# Interface variants of a nanobody against L-rhamnose mutarotase

The starting design was a 125-residue nanobody that sat against L-rhamnose mutarotase from Microbacteriaceae mainly through CDR3. All structures and effects on binding described here were computed, not measured. Numbering is sequential along each chain and follows no antibody scheme.

Target: MRVALHSMIIGGAVEGYVTHHADIPEELRVLFREAGIADWTIWRSGLHLFHLVECDDFAHAMSIVQPHPANERWQRNIGRFVDGFFGPDGEVAFSPIERVWSMKGQLSGSE

Starting design: QVQLVESGGGLVQAGGSLRLSCAASGFTFEHGITAWFRRAPGKEREFVAAIATPSGSTYYADSVKGRFTISRDHAKNTVSLQMNSLRPEDTAVYYCAAGWNFFTNIKKESDYKYWGQGTRVTVSA

Folding the sequences together gives this model.
Amino acid sequence: MRVALHSMIIGGAVEGYVTHHADIPEELRVLFREAGIADWTIWRSGLHLFHLVECDDFAHAMSIVQPHPANERWQRNIGRFVDGFFGPDGEVAFSPIERVWSMKGQLSGSE
Amino acid sequence: QVQLVESGGGLVQAGGSLRLSCAASGFTFEHGITAWFRRAPGKEREFVAAIATPSGSTYYADSVKGRFTISRDHAKNTVSLQMNSLRPEDTAVYYCAAGWNFFTNIKKESDYKYWGQGTRVTVSA
Repeated sequence: MRVALHSMIIGGAVEGYVTHHADIPEELRVLFREAGIADWTIWRSGLHLFHLVECDDFAHAMSIVQPHPANERWQRNIGRFVDGFFGPDGEVAFSPIERVWSMKGQLSGSE
Repeated sequence: QVQLVESGGGLVQAGGSLRLSCAASGFTFEHGITAWFRRAPGKEREFVAAIATPSGSTYYADSVKGRFTISRDHAKNTVSLQMNSLRPEDTAVYYCAAGWNFFTNIKKESDYKYWGQGTRVTVSA
């Protein structure tokens, strides 16, 4: 499955964020793979971050990743650059944003 | 080792005010999400308020919106909950919850790693 996320960079922190994401720690990459995350891509527009996560089961994957010490160490490392995640209604929430349309989803009738 | 300690609970008459405080050791309220939850007698623990740092964005349960204010004191490394216009239904044990983790659904208690032991608030009619 593919899920989209929206997060924000704190004003003035773009360079720090980009620099720290140039080389994600191996322990975190291993954790993502073991949790069933096949890929995680991040795009930036100004202070806005857009994530695409490819995984088998996002809720299950994040139940493994979220409490893990490797993720906690990572979040401590980048915490000063980020303002968190925003859900489908623009509320602060770690929740997938709404998929409005998918070309593959329309063509197959179920994507 | 992270410890959260709530204080400021007590007995107050309806319409009164209390200020709860959450102090941290081994943890700094500088980035991440910190929340207050409460458990009324015979009920499950429910979300009250949260603050995201460093942005300072705040969120409230509908039942407390306009009456409660969550804030952070950076110098004291504390998060506070100012409770005004208290009602008997606000009677509960209030818990501070926090983490370093932006992978937290603000209203979901199971997403918070660190918890205090709670402070009791009793609002008499």

At the center, binder Phe102 lay against target Gly79 and the Val82–Phe85 loop segment, while binder Phe103 occupied a largely hydrophobic patch including target Trp40, Phe85 and Phe94. Binder Asn101 hydrogen-bonded to target Gln66 and Asn71, binder Lys113 formed a salt bridge with target Glu72, and CDR2 reached target Ile10, Asp83 and Val92. Mutations were made in the binder, always on the best design so far, termed the baseline.

## 1. Asn101→Met/Thr104→Ile

With Asn101→Met/Thr104→Ile in place, the target was predicted to be engaged about as well as by the starting design, which remained the baseline. Met101 gave up asparagine's hydrogen bonds and lay against target Asp83 and Gly84, which binder Phe102 no longer touched. Ile104 gained a backbone hydrogen bond with target Phe94, which threonine had only grazed. Gains and losses may have canceled.

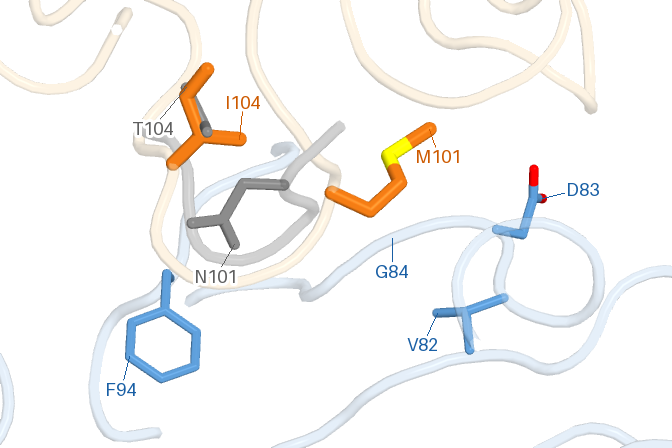
Asn101→Met/Thr104→Ile near target Asp83, Gly84 and Phe94, with the old binder laid onto the new pose (old side chains gray, new orange, target blue). Only one of the repeated predictions is pictured each time, with dashes for its possible hydrogen bonds; the description keeps to bonds found in a majority of the models.

## 2. Tyr59→Trp/Tyr114→Glu

Tyr59→Trp/Tyr114→Glu was modeled here and appeared to impair binding, so it was not kept. Binder Tyr59 had rested on target Val92, and binder Tyr114 had brushed target Glu72 and Arg76. The variant could not be placed reliably, and neither mutation could be singled out.

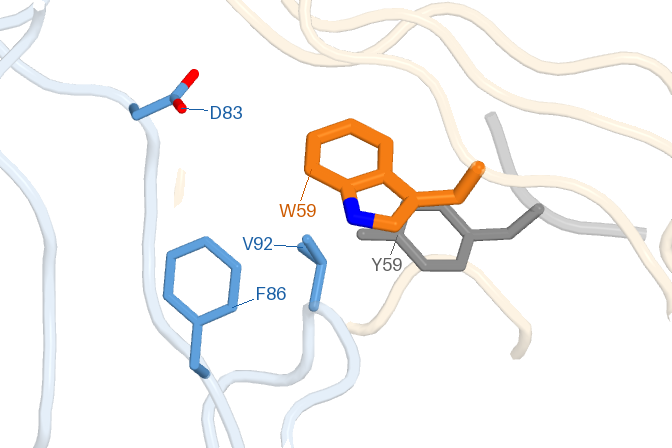
Tyr59→Trp with target Asp83, Phe86 and Val92.

## 3. Phe102→Trp

The predicted effect of Phe102→Trp on binding was a reduction, and phenylalanine was retained. Its ring had fitted against target Gly79 and Val82–Phe85, with its backbone hydrogen-bonded to target Gln75. The larger indole may not have suited that space, although no dependable pose was available to show this.

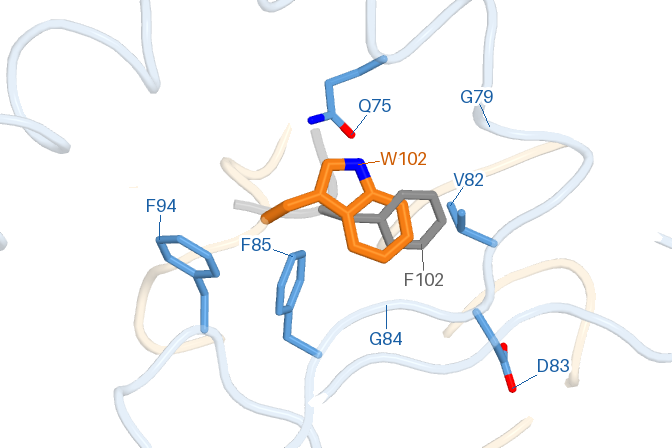
Phe102→Trp laid onto the earlier pose, with target Gln75, Gly79 and Val82–Phe85.

## 4. His31→Ser/Lys113→Asn

Predicted binding with His31→Ser/Lys113→Asn held, and the baseline was unchanged. Ser31 scarcely reached target Gly79, where histidine had rested, and Asn113 lost the salt bridge to target Glu72. Binder Trp100 gained contact with target Gln75. The salt bridge seemed dispensable in this combination.

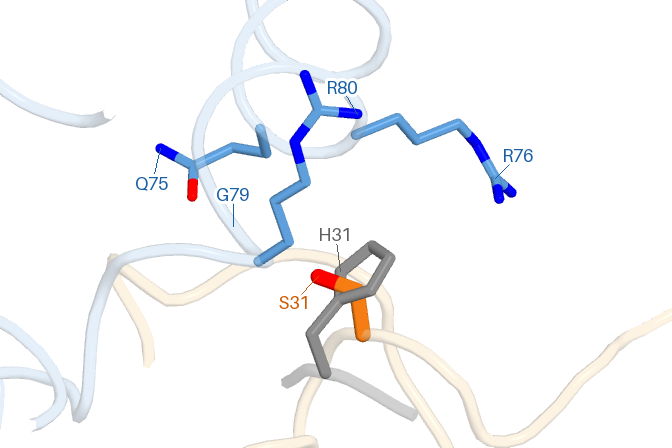
His31→Ser with target Gln75, Arg76, Gly79 and Arg80.

## 5. Asn101→His

With Asn101→His, the modeled target was engaged about as well as by the baseline, which stayed in place. Histidine exchanged the hydrogen bonds to target Gln66 and Asn71 for one to the backbone of target Asp83. Like methionine, it took over contacts with target Asp83 and Gly84 from binder Phe102, suggesting a rearrangement without net benefit.

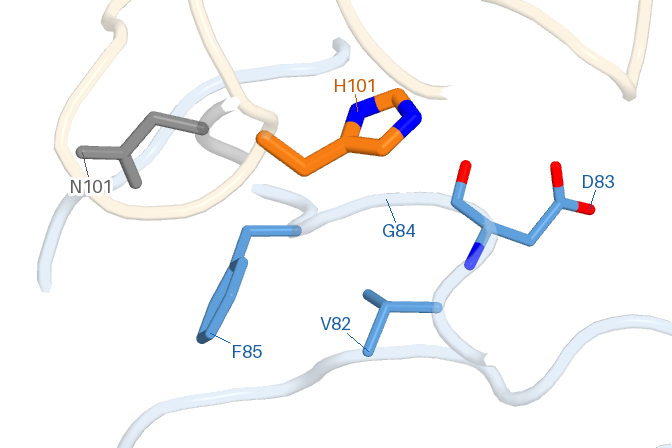
Asn101→His beside target Val82–Phe85, with the old binder laid onto the new pose.

## 6. Asn101→Thr/Asp111→Ser

When modeled, Asn101→Thr/Asp111→Ser appeared to impair binding severely and was discarded. Both original residues had hydrogen-bonded to target Gln66, binder Asp111 through its backbone. A β-branched threonine or the loss of aspartate might have reshaped CDR3, but an uncertain pose left the cause unresolved.

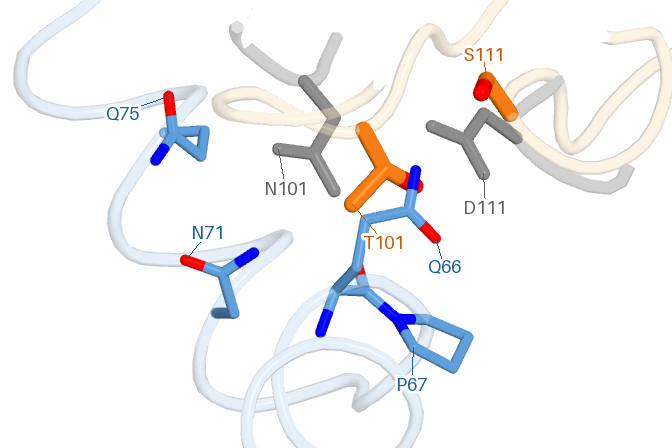
Asn101→Thr/Asp111→Ser laid onto the earlier pose, with target Gln66, Pro67, Asn71 and Gln75.

## 7. Phe102→Ser/Phe103→Leu

Judged against the baseline, the computed effect of Phe102→Ser/Phe103→Leu was weaker binding, and both phenylalanines were kept. Their rings had covered the target surface around Trp40, Val82, Phe85 and Phe94. Smaller side chains would probably bury less of it, though the variant had no reliable placement.

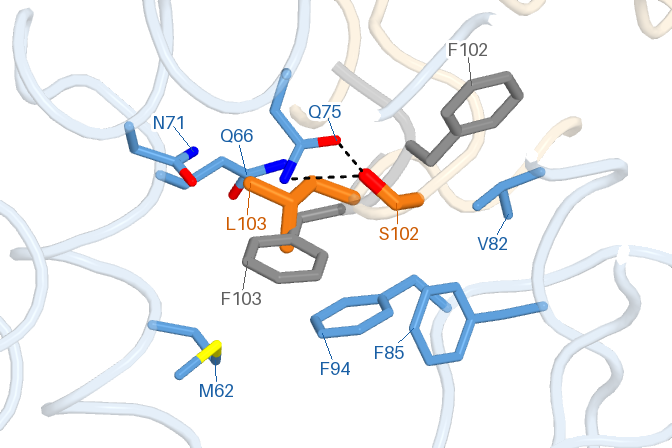
Phe102→Ser/Phe103→Leu with target Met62, Val82, Phe85 and Phe94.

## 8. Tyr114→Leu

Binding with Tyr114→Leu was predicted to worsen, so tyrosine stayed. Its marginal contacts with target Glu72 and Arg76 did not explain the loss, and the variant's pose was uncertain. The ring may instead have supported the conformation of CDR3.

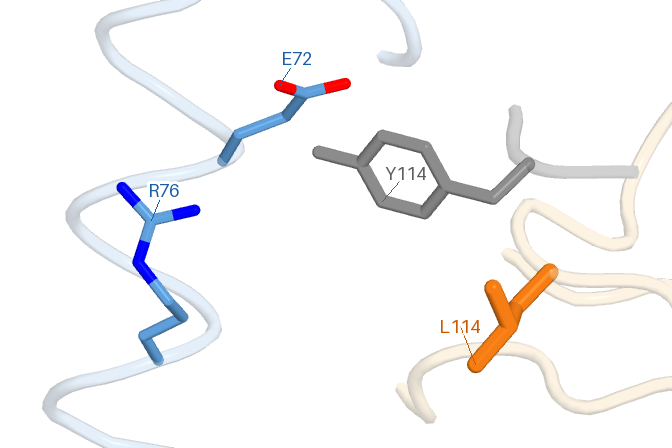
Tyr114→Leu with target Glu72 and Arg76.

## 9. Asp111→Tyr

With Asp111→Tyr in place, predicted engagement was poorer than the baseline's, and the mutation was dropped. Aspartate had bonded to target Gln66 through its backbone, which tyrosine could in principle also do. No trustworthy pose emerged, so an effect on loop shape was only a possibility.

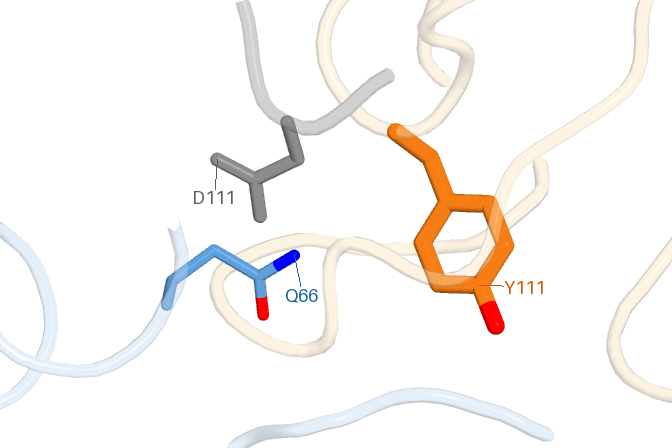
Asp111→Tyr with target Gln66.

## 10. Ala52→Ile/Thr104→Ile

The design modeled in this case carried Ala52→Ile/Thr104→Ile, which appeared to enhance binding greatly, and it became the baseline. Ile52 reached target Asp83, whereas alanine had made no consistent contact. Binder Ile104 and Ile106 gained backbone-to-backbone hydrogen bonds with target Phe94 and Val92, respectively, and binder Asn105 met target Ala93.

Isoleucine favors extended backbones and may have encouraged this strand-like pairing. However, Ile104 had brought no net gain alongside Met101, and neither mutation was tested alone, so the credit belonged to the pair.

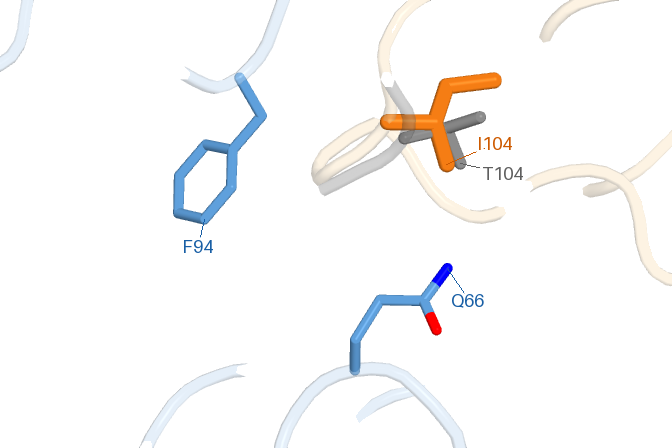
Thr104→Ile with target Gln66 and Phe94.

## 11. Gly99→Thr/Trp100→Tyr

The effect of Gly99→Thr/Trp100→Tyr on predicted binding was an improvement, and both were carried forward. Position 99 still made no lasting target contact, and Tyr100 lay against target Arg76 as tryptophan had. The backbone of binder Phe103 gained a hydrogen bond to target Gln66. Replacing glycine may have steadied the loop, but the mutations were not separated.

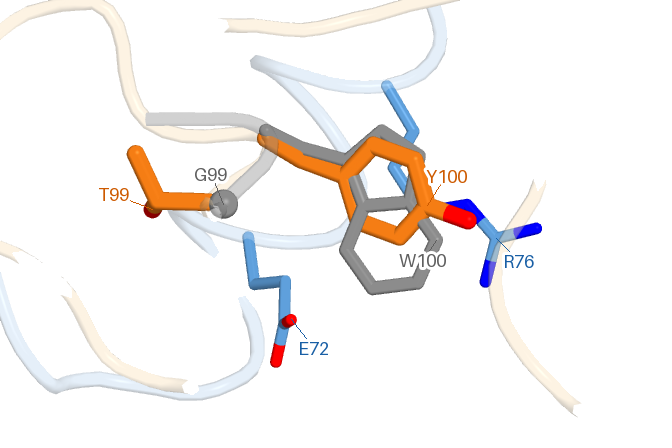
Gly99→Thr/Trp100→Tyr with target Glu72 and Arg76.

## 12. Pro54→Ala/Phe102→Gly

Computed binding with Pro54→Ala/Phe102→Gly worsened, and the pair was rejected. Ala54 only skimmed target Arg80, against which proline had rested. Gly102 kept the backbone hydrogen bond to target Gln75 but lost the ring's contacts with target Gly79, Val82, Gly84 and Phe85, probably the costlier change.

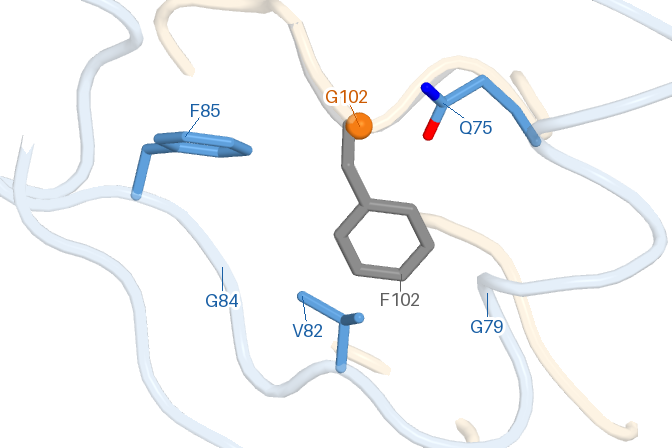
Phe102→Gly with target Gln75, Gly79, Val82, Gly84 and Phe85.

## 13. Ser57→Arg/Asn101→Asp

With Ser57→Arg/Asn101→Asp, the target was expected to be engaged less well than by the baseline, which was retained. Arg57 replaced serine's hydrogen bond to target Asp83 with a salt bridge. Asp101 bonded to target Gln66 and Asn71 but lost the bond to the former's backbone, consistent with losing an amide donor. Desolvating the new charges may have cost more than their interactions returned.

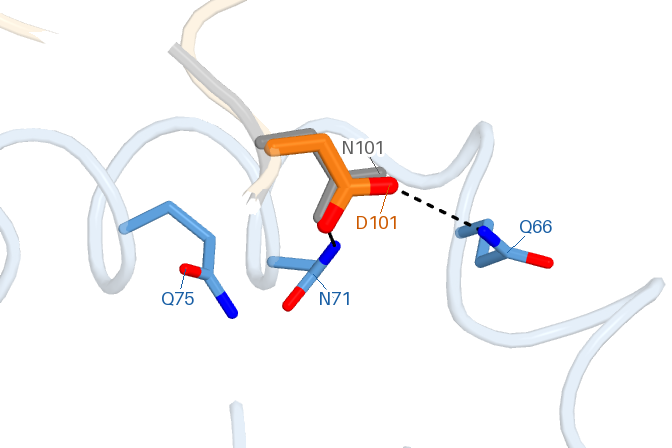
Asn101→Asp with target Gln66, Asn71 and Gln75.

## 14. Ser55→Arg

In the model, Ser55→Arg appeared to impair binding greatly, and serine was kept. Arginine preserved contact with target Ile10 and traded the hydrogen bond to target Asp83 for a salt bridge. Despite the complementary charge, a long, flexible side chain was probably costly to accommodate where a small hydroxyl had sufficed.

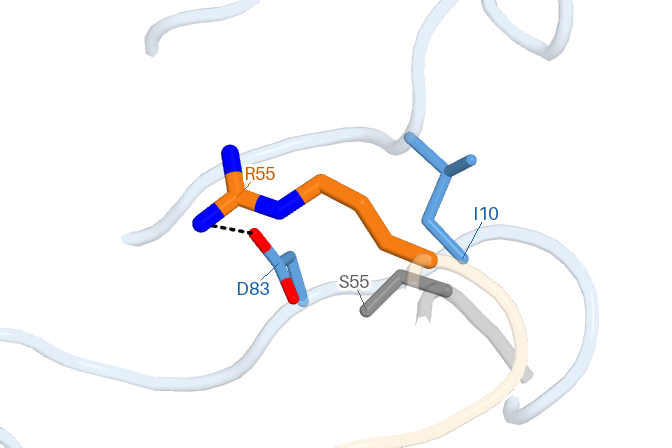
Ser55→Arg with target Ile10 and Asp83.

## 15. Pro54→Ala

The predicted effect of Pro54→Ala alone was improved binding, and this design became the baseline. Proline had leaned on target Arg80, whereas alanine hardly reached target Ile10 or Arg80, so contacts did not explain the gain. CDR2 may have relaxed without proline's backbone constraint. The result also pointed to Phe102→Gly as the liability in design 12.

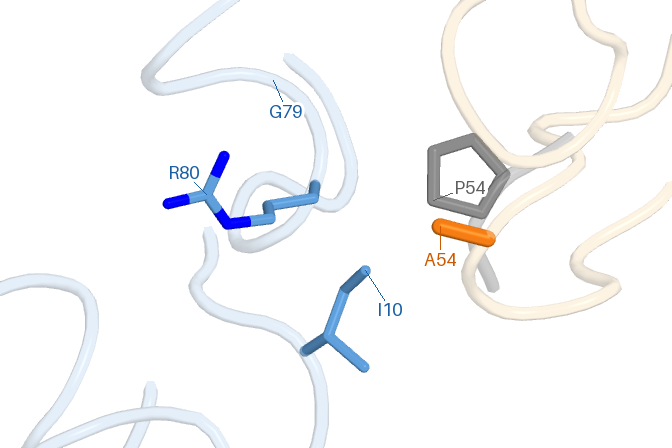
Pro54→Ala with target Ile10, Gly79 and Arg80.

## 16. Asn101→Tyr

Modeled binding with Asn101→Tyr worsened sharply, and asparagine remained. Tyrosine lost the hydrogen bond to the backbone of target Gln66 and lay against target Glu72 and Gln75. Methionine and histidine had lost that bond without net penalty on an earlier baseline, so tyrosine's bulk or the altered surroundings may have mattered.

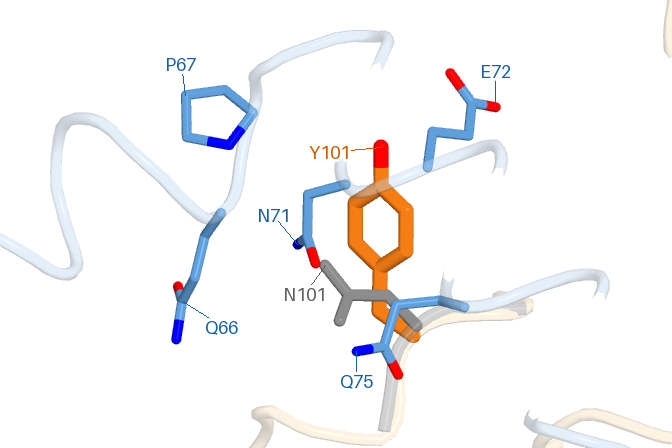
Asn101→Tyr with target Gln66, Asn71, Glu72 and Gln75.

## 17. His31→Trp/Ile52→Lys

With His31→Trp/Ile52→Lys in place, computed engagement fell below the baseline's, and neither mutation was adopted. Trp31 extended histidine's contacts with target Gly79 and Arg80 to Gln75 and Arg76. Lys52 still touched target Asp83 and bonded to its backbone, but binder Ser57 lost its hydrogen bond to that residue. Binder Phe102 and Phe103 also lost contact with target Phe85 and Gln75, respectively. These losses may have outweighed the additions.

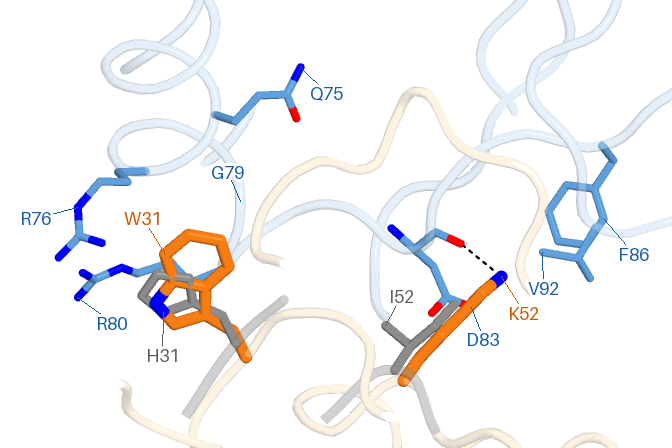
His31→Trp/Ile52→Lys with target Gln75, Arg76, Gly79, Arg80 and Asp83.

## 18. Ala54→Pro/Lys113→His

Ala54→Pro/Lys113→His was modeled and appeared to impair binding, leaving the baseline unchanged. Proline regained contact with target Arg80, while histidine lost the salt bridge to target Glu72. Designs 4 and 15 suggested that the restored proline could account for the decline, although histidine may have contributed.

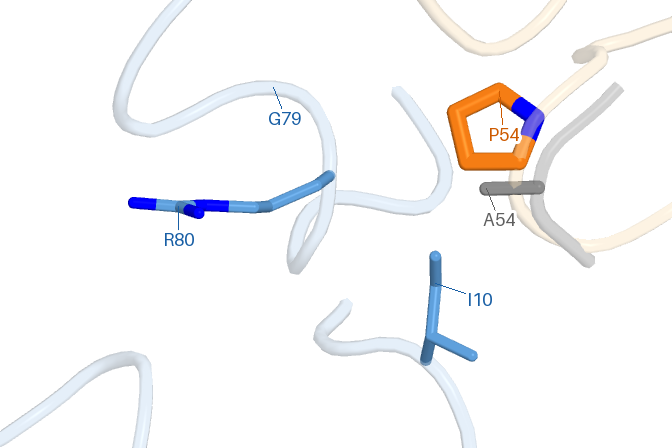
Ala54→Pro with target Ile10, Gly79 and Arg80.

## Final design and target preferences

Design 15 was the best overall. It carried Ala52→Ile/Pro54→Ala/Gly99→Thr/Trp100→Tyr/Thr104→Ile, had a confidently modeled interface and was predicted to bind far better than the start.

Final design: QVQLVESGGGLVQAGGSLRLSCAASGFTFEHGITAWFRRAPGKEREFVAAIITASGSTYYADSVKGRFTISRDHAKNTVSLQMNSLRPEDTAVYYCAATYNFFINIKKESDYKYWGQGTRVTVSA

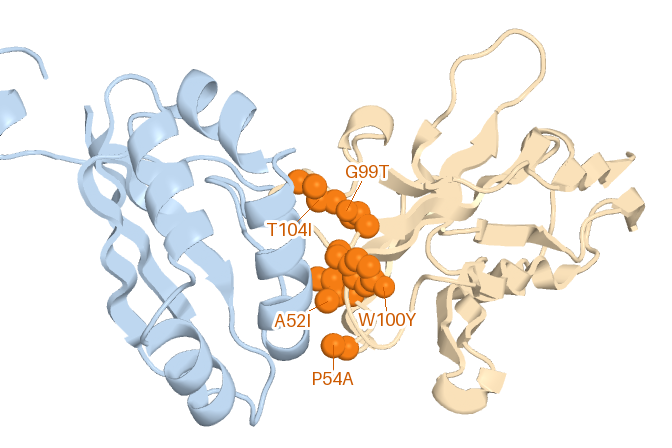
The final complex, with the target pale blue, the binder pale orange and side chains differing from the start as orange spheres.

The predictions favored an aromatic core of binder Phe102 and Phe103, covering target Trp40, Gly79, Val82, Phe85 and Phe94. Beside it, they favored backbone pairing between binder residues 104–106 and target Val92–Phe94, which was most complete once Ile52 and Ile104 were introduced together. Binder Thr99 and Tyr100 were also preferred as a pair, with the ring against target Arg76.

Around target Asp83, the preferred binder side chains were uncharged: isoleucine at 52 for packing and small hydrogen-bonding serines at 55 and 57, with alanine in place of proline at nearby 54. No tested replacement improved on binder Asn101, which bonded to the backbone of target Gln66. Binder His31 and Lys113 seemed more tolerant of change, at least in the starting design.

The predictions argued against shrinking or enlarging binder Phe102, placing arginine at 55 or tyrosine at 101, and replacing Asp111 or Tyr114, despite their sparse contacts. Overall, this target favored well-fitted aromatic rings, backbone hydrogen bonds and compact polar groups over added bulk or new salt bridges.